# Reading side-chain substitutions in a minibinder against an RND transporter

A methionine just beyond two consecutive prolines is the landmark of this site. It is the middle of three closely spaced methionines, on a surface of strands and loops that also presents lysines and arginines. The target is an RND transporter from Pseudomonadota, possibly a single domain of it, and the binder is a helical protein of 67 residues. All structures and binding effects described here are computed, not measured.

Target sequence: MKKLLIAGLLGSCLSLSAHASDEHAGHHGAVQTEASMSQGEVRKVDMASGKVTLRHGPIANLGMPPMTMVFTAKDKSQLEGLAVGDKVQFAADKEGSQYVVTELKAAD

Starting binder: SSRRERREEMKEEMLNFLKSNGFSEQAIAFFENQFREFQEMEFSDEEFEQFMSEMMAFLLEMKRNDG

The two are predicted to dock like this:
């Protein structure tokens, strides 16, 4: 039963791509940093390694769909005061094979 | 424990799929790094399975963009 999960996942991916049907221009960094920020919810904070796990919505500049992912904070002090369940706005970028958070602030 | 063994089996199945379908070394390394981070967390089985599903969707999108 459990080993069939990977094979069945391919069918579910099609529904995620339906969200991007009407936007075909202006996705490449023409917006302000605050306008390009993504939304997320903190799932874990690791101050020792400077990492944060976010359950996030789409990240347009990286072509990333909604998912839960571990990011490295460029500045560990951005993680101070964060708690599991906090809602945040953040900017992310790709550095090599790693994904980093360059800006992060509380959503409220 | 048996949960850890089950998740290691899921990891190996994913790795075999990625290698057999020509995914890049960068994509495979990214998956391995994310899997290690997630295995160190106290996620429910449902949350862990959702992570694997979302990871597969992302890696497939990366591969399509590699041309």
């Amino acid at each position: 039963m459990k080993k069939l999960l990977i094979a069945g996942l391919l069918g579910s991916c099609l529904s995620l791509s339906a969200h991007a049907s009407d936007e075909h221009a202006g996705h490449h960094g023409a917006v302000q940093t605050e306008a390009s920020m993504s939304q997320g919810e903190v799932r874990k904070v690791d101050m020792a390694s400077g990492k944060v796990t976010l359950r996030h919505g789409p990240i347009a500049n990286l072509g990333m769909p909604p998912m839960t992912m571990v990011f490295t904070a460029k500045d560990k002090s951005q993680l101070e005061g964060l708690a599991v369940g906090d809602k945040v706005q953040f900017a992310a970028d790709k550095e090599g094979s790693q994904y980093v958070v360059t800006e992060l602030k509380a959503a409220d | 424990s048996s949960r850890r063994e089950r998740r290691e089996e899921m990891k190996e199945e994913m790795l075999n799929f990625l290698k057999s379908n020509g995914f890049s070394e960068q994509a495979i390394a990214f998956f391995e790094n994310q899997f290690r981070e997630f295995q160190e967390m106290e996620f429910s089985d449902e949350e862990f399975e959702q992570f694997m599903s979302e990871m597969m969707a992302f890696l497939l999108e990366m591969k399509r963009n590699d041309g």

Initially, the binder's second helix meets the target through Phe30, Gln34, Glu37, Phe38 and Met41. Its third helix places Glu54 and Phe58 against the landmark, target Met67. Each candidate is built from, and compared with, the best design so far.

## Glu54→Met

Change: Glu54→Met. Predicted effect on the binder's hold on the target: looser. Glutamate, in the third helix, rests against target Met67 and hydrogen-bonds to the backbone of target Thr68. Methionine keeps the first contact and adds target Pro65, but loses the hydrogen bond. Extra nonpolar contact apparently cannot repay that loss, and Glu54 stays.

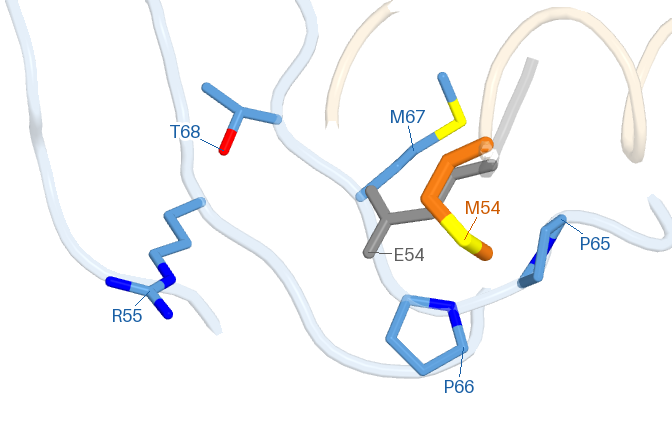
Glu54→Met near target Pro65, Met67 and Thr68, with the old side chain gray, the new one orange and target residues blue. These views use one predicted model apiece and draw its polar contacts as dashes; the text goes by what most predictions agree on, which may be fewer bonds.

## Glu40→Asp

For the Glu40→Asp variant, predicted binding persists essentially unchanged. Either acid, placed here in the second helix, only grazes target Lys44, so shortening it has little to disturb. Glu40 stays.

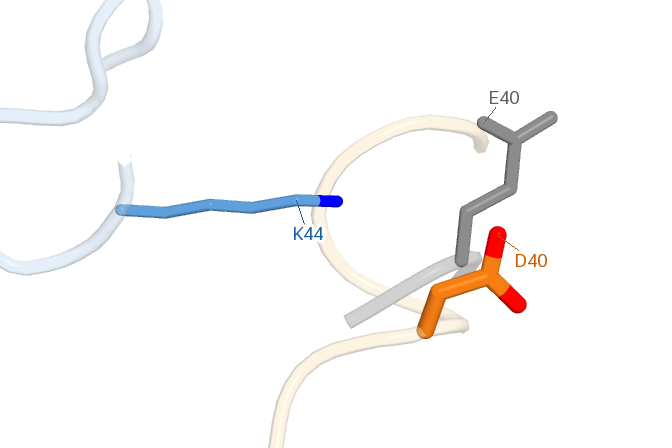
Glu40→Asp beside target Lys44.

## Phe30→Gly

The Phe30→Gly variant is predicted to bind about as tightly as the best design so far. The ring lies against target Met69 and Tyr99, whereas glycine merely brushes target Ser97. Binder Gln34 gains contact with Met69, which may compensate. The substitution is not kept.

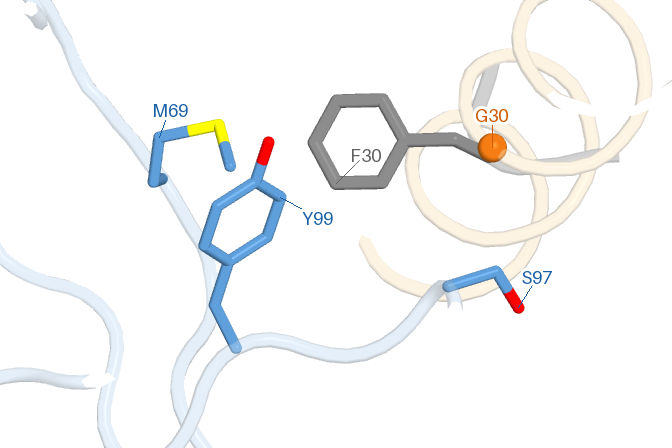
Phe30→Gly near target Met69, Ser97 and Tyr99.

## Glu47→Asp + Glu54→Asp + Gly67→Gln

Computed affinity following Glu47→Asp + Glu54→Asp + Gly67→Gln turns out higher. In the third helix, Glu47 scarcely reaches target Arg43, but Asp47 forms a salt bridge with it. Asp54 preserves the contact with target Met67 and the bond to target Thr68's backbone, and adds a hydrogen bond to that threonine's side chain. The binder's last residue has no lasting target contact in either form.

The pose also moves, bringing binder Phe30 against target Met67 and letting binder Gln50 touch and hydrogen-bond to target Arg55. The new polar interactions plausibly help, but no single substitution can take the credit. All three are carried forward.

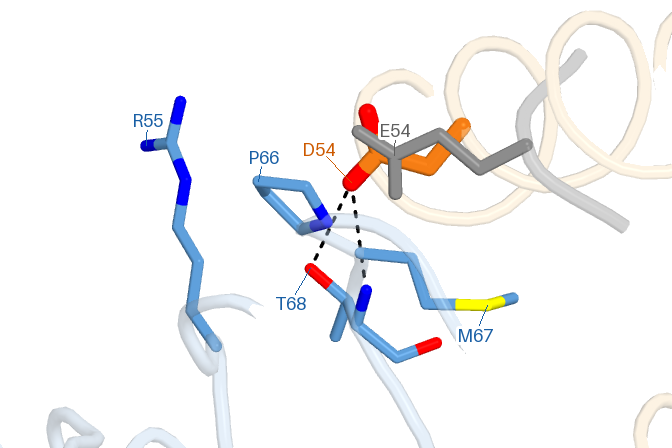
Glu54→Asp near target Arg55, Met67 and Thr68.

## Phe51→Leu

With Phe51→Leu, the modelled association seems to deteriorate. Leucine makes fuller contact with target Thr68 than the ring does, and binder Met41's backbone gains a hydrogen bond to target Lys44. However, binder Gln50 lets go of target Arg55, and binder Asp54 loses its bond to the Thr68 backbone. Those losses probably outweigh the gains, so Phe51 stays.

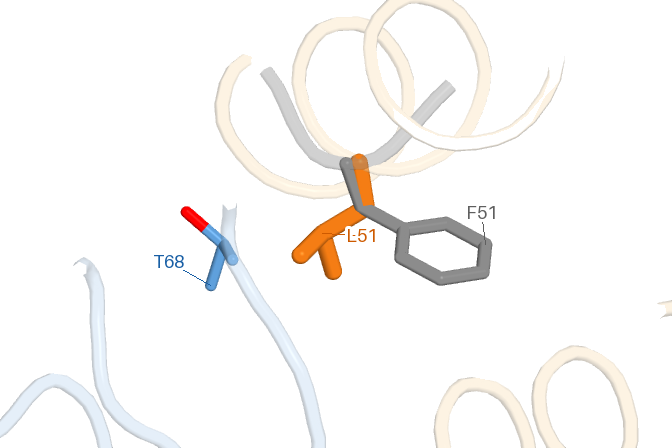
Phe51→Leu beside target Thr68.

## Met55→Val

Change: Met55→Val. Expected effect on the binder's grip: looser. Both side chains only skim target Met67, so the contacts do not explain this. Valine's branching near the backbone may suit the third helix poorly. Met55 stays.

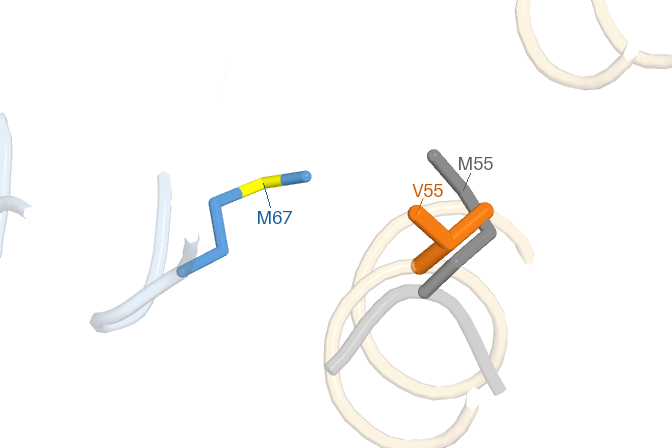
Met55→Val beside target Met67.

## Met41→Lys + Gln50→Arg + Phe58→Leu

For the Met41→Lys + Gln50→Arg + Phe58→Leu variant, predicted binding deteriorates sharply. Beforehand, Met41 lies against target Lys44, Asp46 and Val70, Gln50 bonds to target Arg55, and Phe58 covers target Pro65 and Met67. Afterwards, the binder cannot be placed reliably, so its new contacts are unknown. Positive charges near target Lys44 and Arg55 could repel, and leucine offers less surface than a ring, but these causes cannot be separated. None of the three is kept.

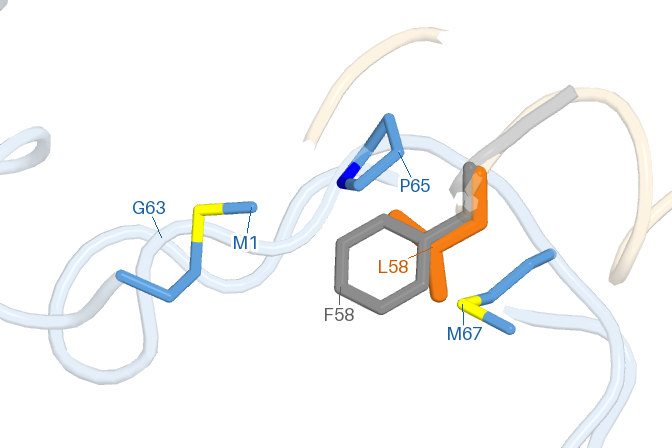
Phe58→Leu near target Pro65 and Met67, with the variant laid onto the earlier design's pose.

## Glu37→Asp

The Glu37→Asp variant is predicted to bind more tightly than the best design so far. Both acids reach from the second helix to target Lys51 and Val70, forming a salt bridge with the lysine. The pose shifts, but the unchanged partners offer no explanation. Perhaps the shorter side chain holds the same bridge with less flexibility to lose. Asp37 is carried forward.

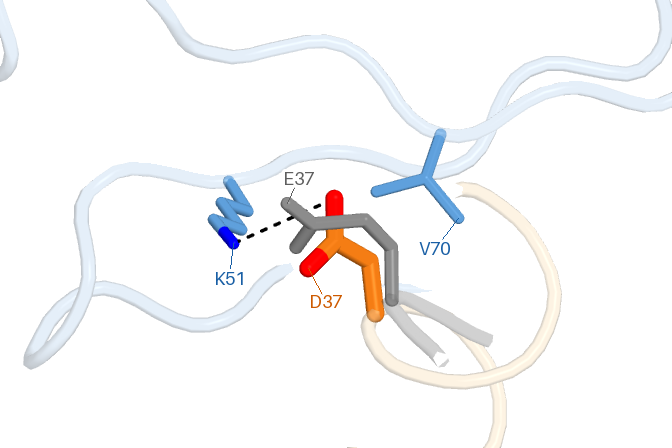
Glu37→Asp beside target Lys51 and Val70.

## Asp47→Asn

Predicted affinity following Asp47→Asn turns out far lower. The salt bridge with target Arg43 becomes a hydrogen bond. Since asparagine is nearly the same size as aspartate but neutral, the missing charge is the likely cause. Asp47 stays.

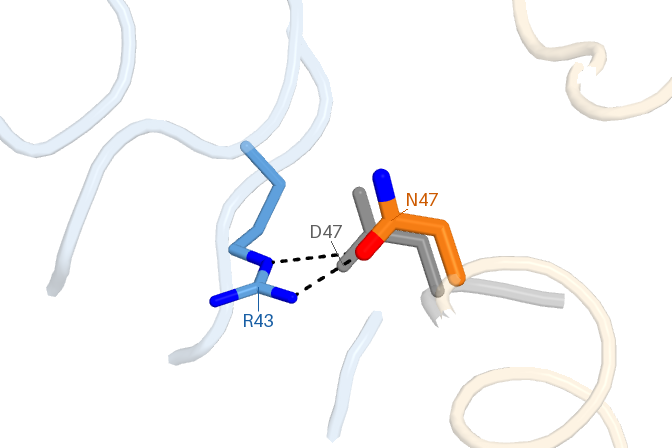
Asp47→Asn beside target Arg43.

## Glu61→Phe

With Glu61→Phe, the computed association seems to hold. Glutamate, late in the third helix, has no lasting target contact, and the ring only brushes target Gly63, apparently too little to matter. Glu61 stays.

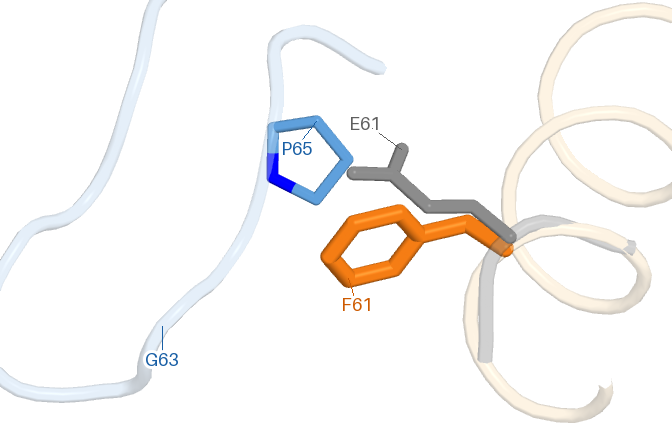
Glu61→Phe near target Gly63 and Pro65.

## Phe43→Gln

Change: Phe43→Gln. Predicted effect on the binder's hold: tighter. From the loop between the second and third helices, phenylalanine lies against target Arg43, Lys44 and Thr53. Glutamine gives up the arginine, keeps the other two and hydrogen-bonds to Thr53. As the pose adjusts, binder Met41 gains target Val45 and Val52, and binder Asp47 settles against target Arg43. An amide seems to suit this polar patch better than a ring, and Gln43 is carried forward.

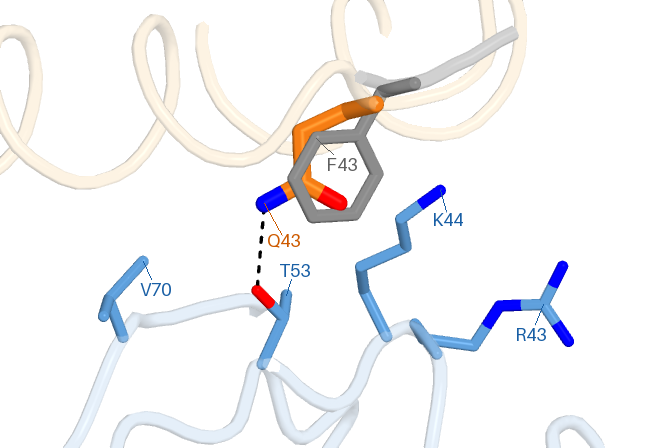
Phe43→Gln near target Arg43, Lys44 and Thr53.

## Gln26→Glu

For the Gln26→Glu variant, modelled binding remains much the same. Glutamine, early in the second helix, has no persistent partner on the target. Glutamate just reaches target Lys94, but forms no salt bridge. Gln26 stays.

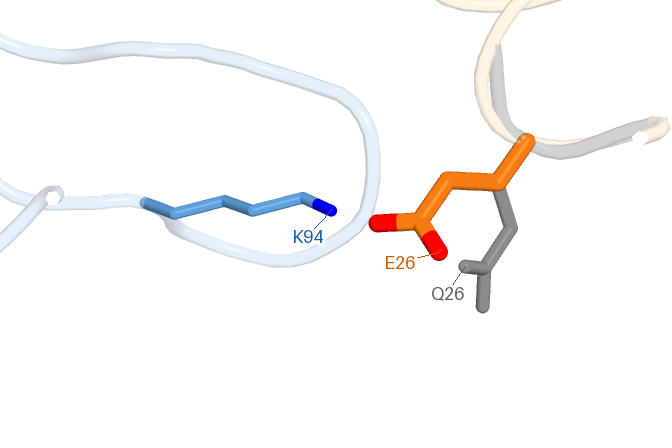
Gln26→Glu near target Lys94, with the old binder laid onto the new pose.

## Met14→Phe + Ser20→Glu + Ala29→Arg

The Met14→Phe + Ser20→Glu + Ala29→Arg variant is expected to bind about as tightly as the best design so far. The first two positions are in the first helix and the third is in the second. None engages the target before or after, and none of the substitutions is kept.

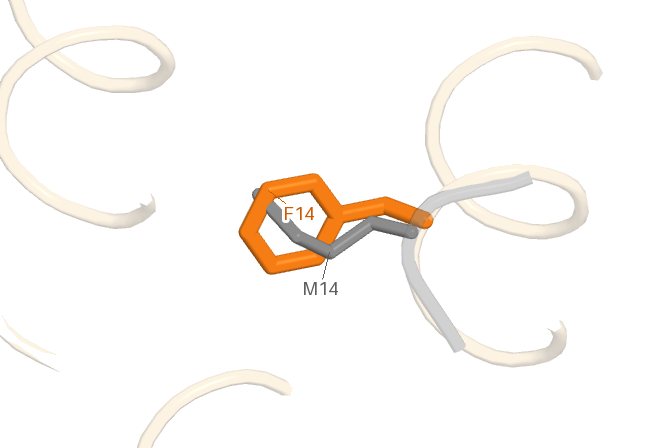
Met14→Phe, with no target residue close enough to draw.

## Asn65→Ala

Computed affinity following Asn65→Ala is essentially unchanged. Near the end of the third helix, neither side chain makes regular contact with the target. Asn65 stays.

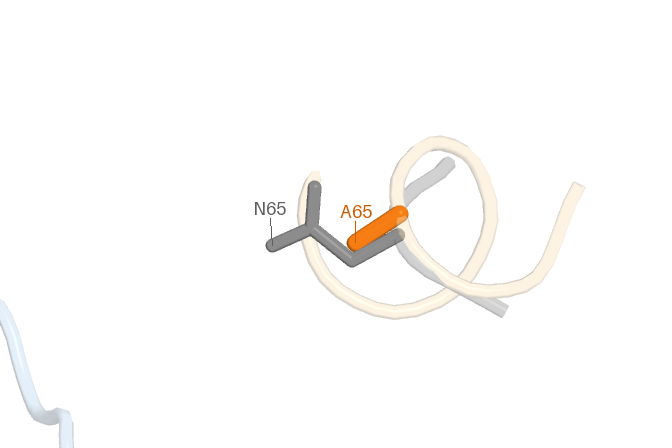
Asn65→Ala, with no target residue near enough to show.

## Phe58→Tyr

With Phe58→Tyr, the predicted association seems to hold. Both rings cover target Met64, Pro65 and Met67, a nonpolar patch that suits a broad, flat side chain. The added hydroxyl finds no hydrogen-bond partner on the target, and Phe58 stays.

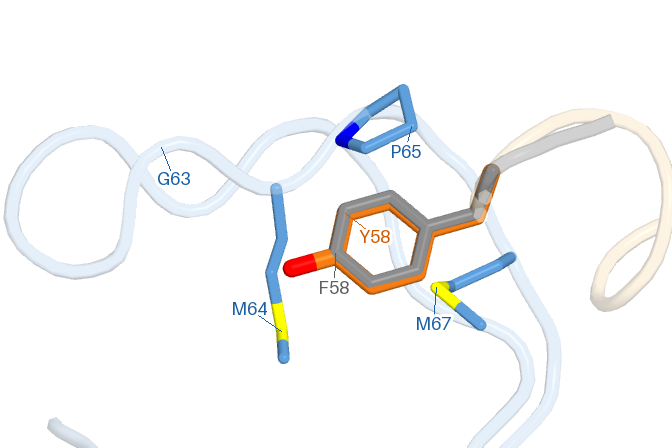
Phe58→Tyr against target Met64, Pro65 and Met67.

## Ser2→Leu + Phe58→Tyr + Asp66→Glu

Change: Ser2→Leu + Phe58→Tyr + Asp66→Glu. Modelled effect on the binder's hold: neither tighter nor looser. Tyrosine again preserves the ring's contacts, while positions 2 and 66, at opposite ends of the binder, remain unengaged. Nothing is carried forward.

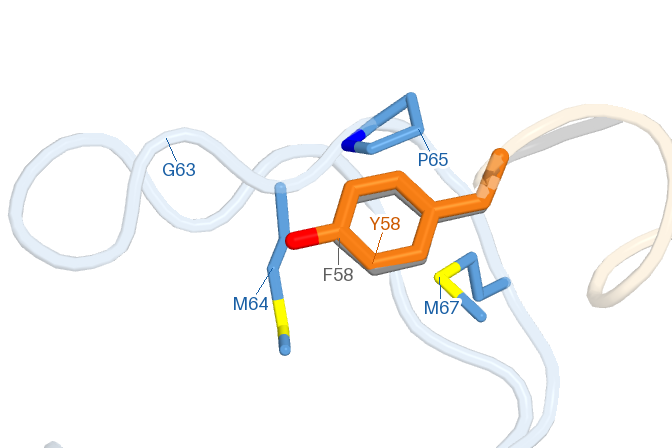
Phe58→Tyr near target Gly63, Met64, Pro65 and Met67.

## Asp47→Gln

For the Asp47→Gln variant, predicted binding deteriorates greatly. Aspartate both rests against target Arg43 and forms a salt bridge with it, while glutamine only hydrogen-bonds to its backbone. Two neutral amides of different lengths now show the same large penalty, strengthening the inference that charge matters here. Asp47 stays.

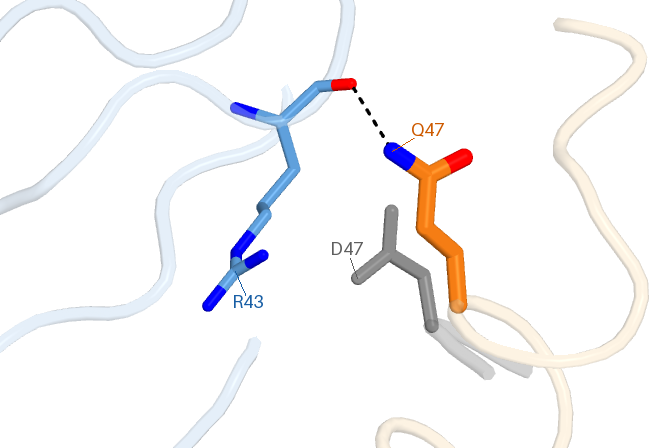
Asp47→Gln beside target Arg43.

## Glu61→Ala

The Glu61→Ala variant is predicted to match the best design so far. Neither residue holds a target contact. With an acid, a ring and a methyl group faring alike, this position appears indifferent. Glu61 stays.

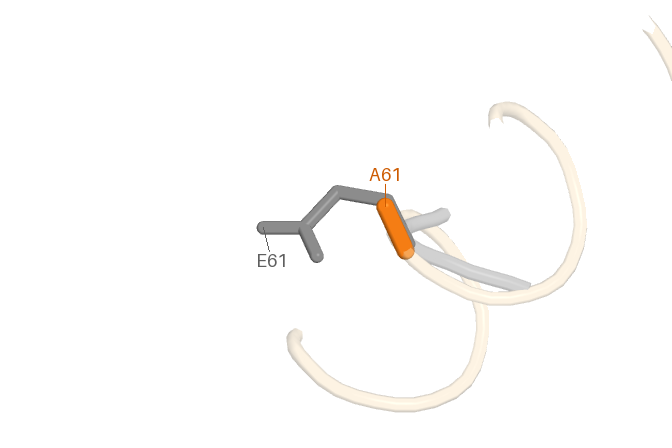
Glu61→Ala, with no target residue within drawing range.

## Glu40→Asp

Predicted affinity following Glu40→Asp again turns out about the same. In the current design, neither acid maintains even the earlier glancing contact with target Lys44. Glu40 stays.

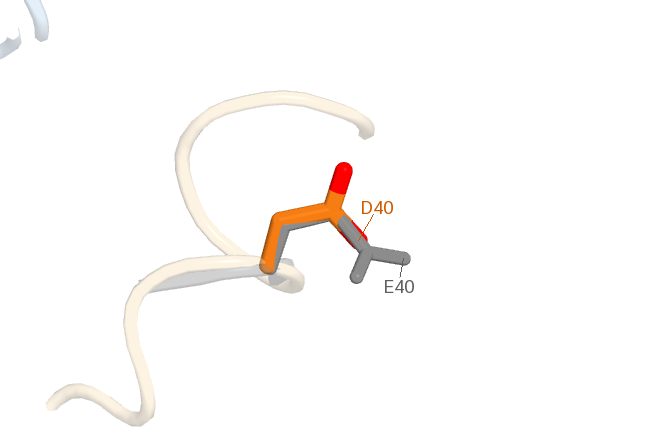
Glu40→Asp, with the old binder laid onto the new pose and no target residue close enough to draw.

## The resulting design

The best design overall carries Glu37→Asp + Phe43→Gln + Glu47→Asp + Glu54→Asp + Gly67→Gln. It is predicted to bind far better than the starting binder, and its interface is modelled with confidence.

Final binder: SSRRERREEMKEEMLNFLKSNGFSEQAIAFFENQFRDFQEMEQSDEDFEQFMSDMMAFLLEMKRNDQ

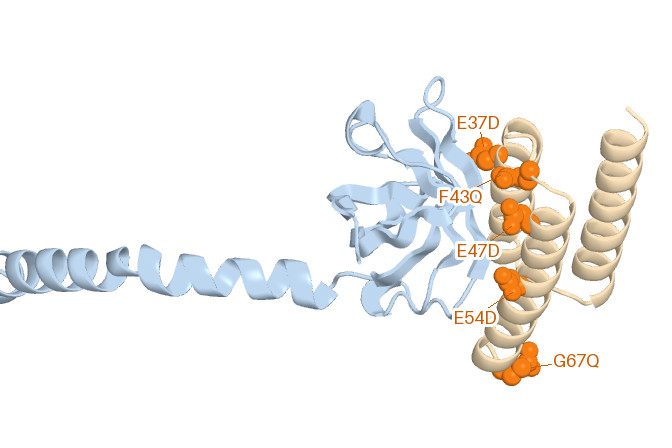
The whole final complex, with the target pale blue, the binder pale orange and side chains that differ from the start as orange spheres.

## What this target wants from a binder

The predictions favor short acids at three binder positions: Asp47 facing target Arg43, Asp37 facing target Lys51, and Asp54 hydrogen-bonding to target Thr68. The evidence for charge is strongest at position 47, while only position 37 isolates the benefit of aspartate over glutamate. At binder position 43, they favor a polar side chain that can bond to target Thr53.

Around these sit the nonpolar contacts. Binder position 58 accepts phenylalanine or tyrosine over target Met64, Pro65 and Met67. Binder Met41 spreads across the strands, and binder Gln34 and Phe38 meet target Val70, the glutamine bonding to its backbone, though none of these three is varied alone. Binder Phe30 touches target Met64, Met69 and Tyr99, yet appears dispensable in the starting design.

The predictions argue against neutral amides at binder position 47, methionine at 54, leucine at 51, valine at 55, and the combination of Lys41, Arg50 and Leu58. Substitutions at the interface's margins or away from it make little computed difference.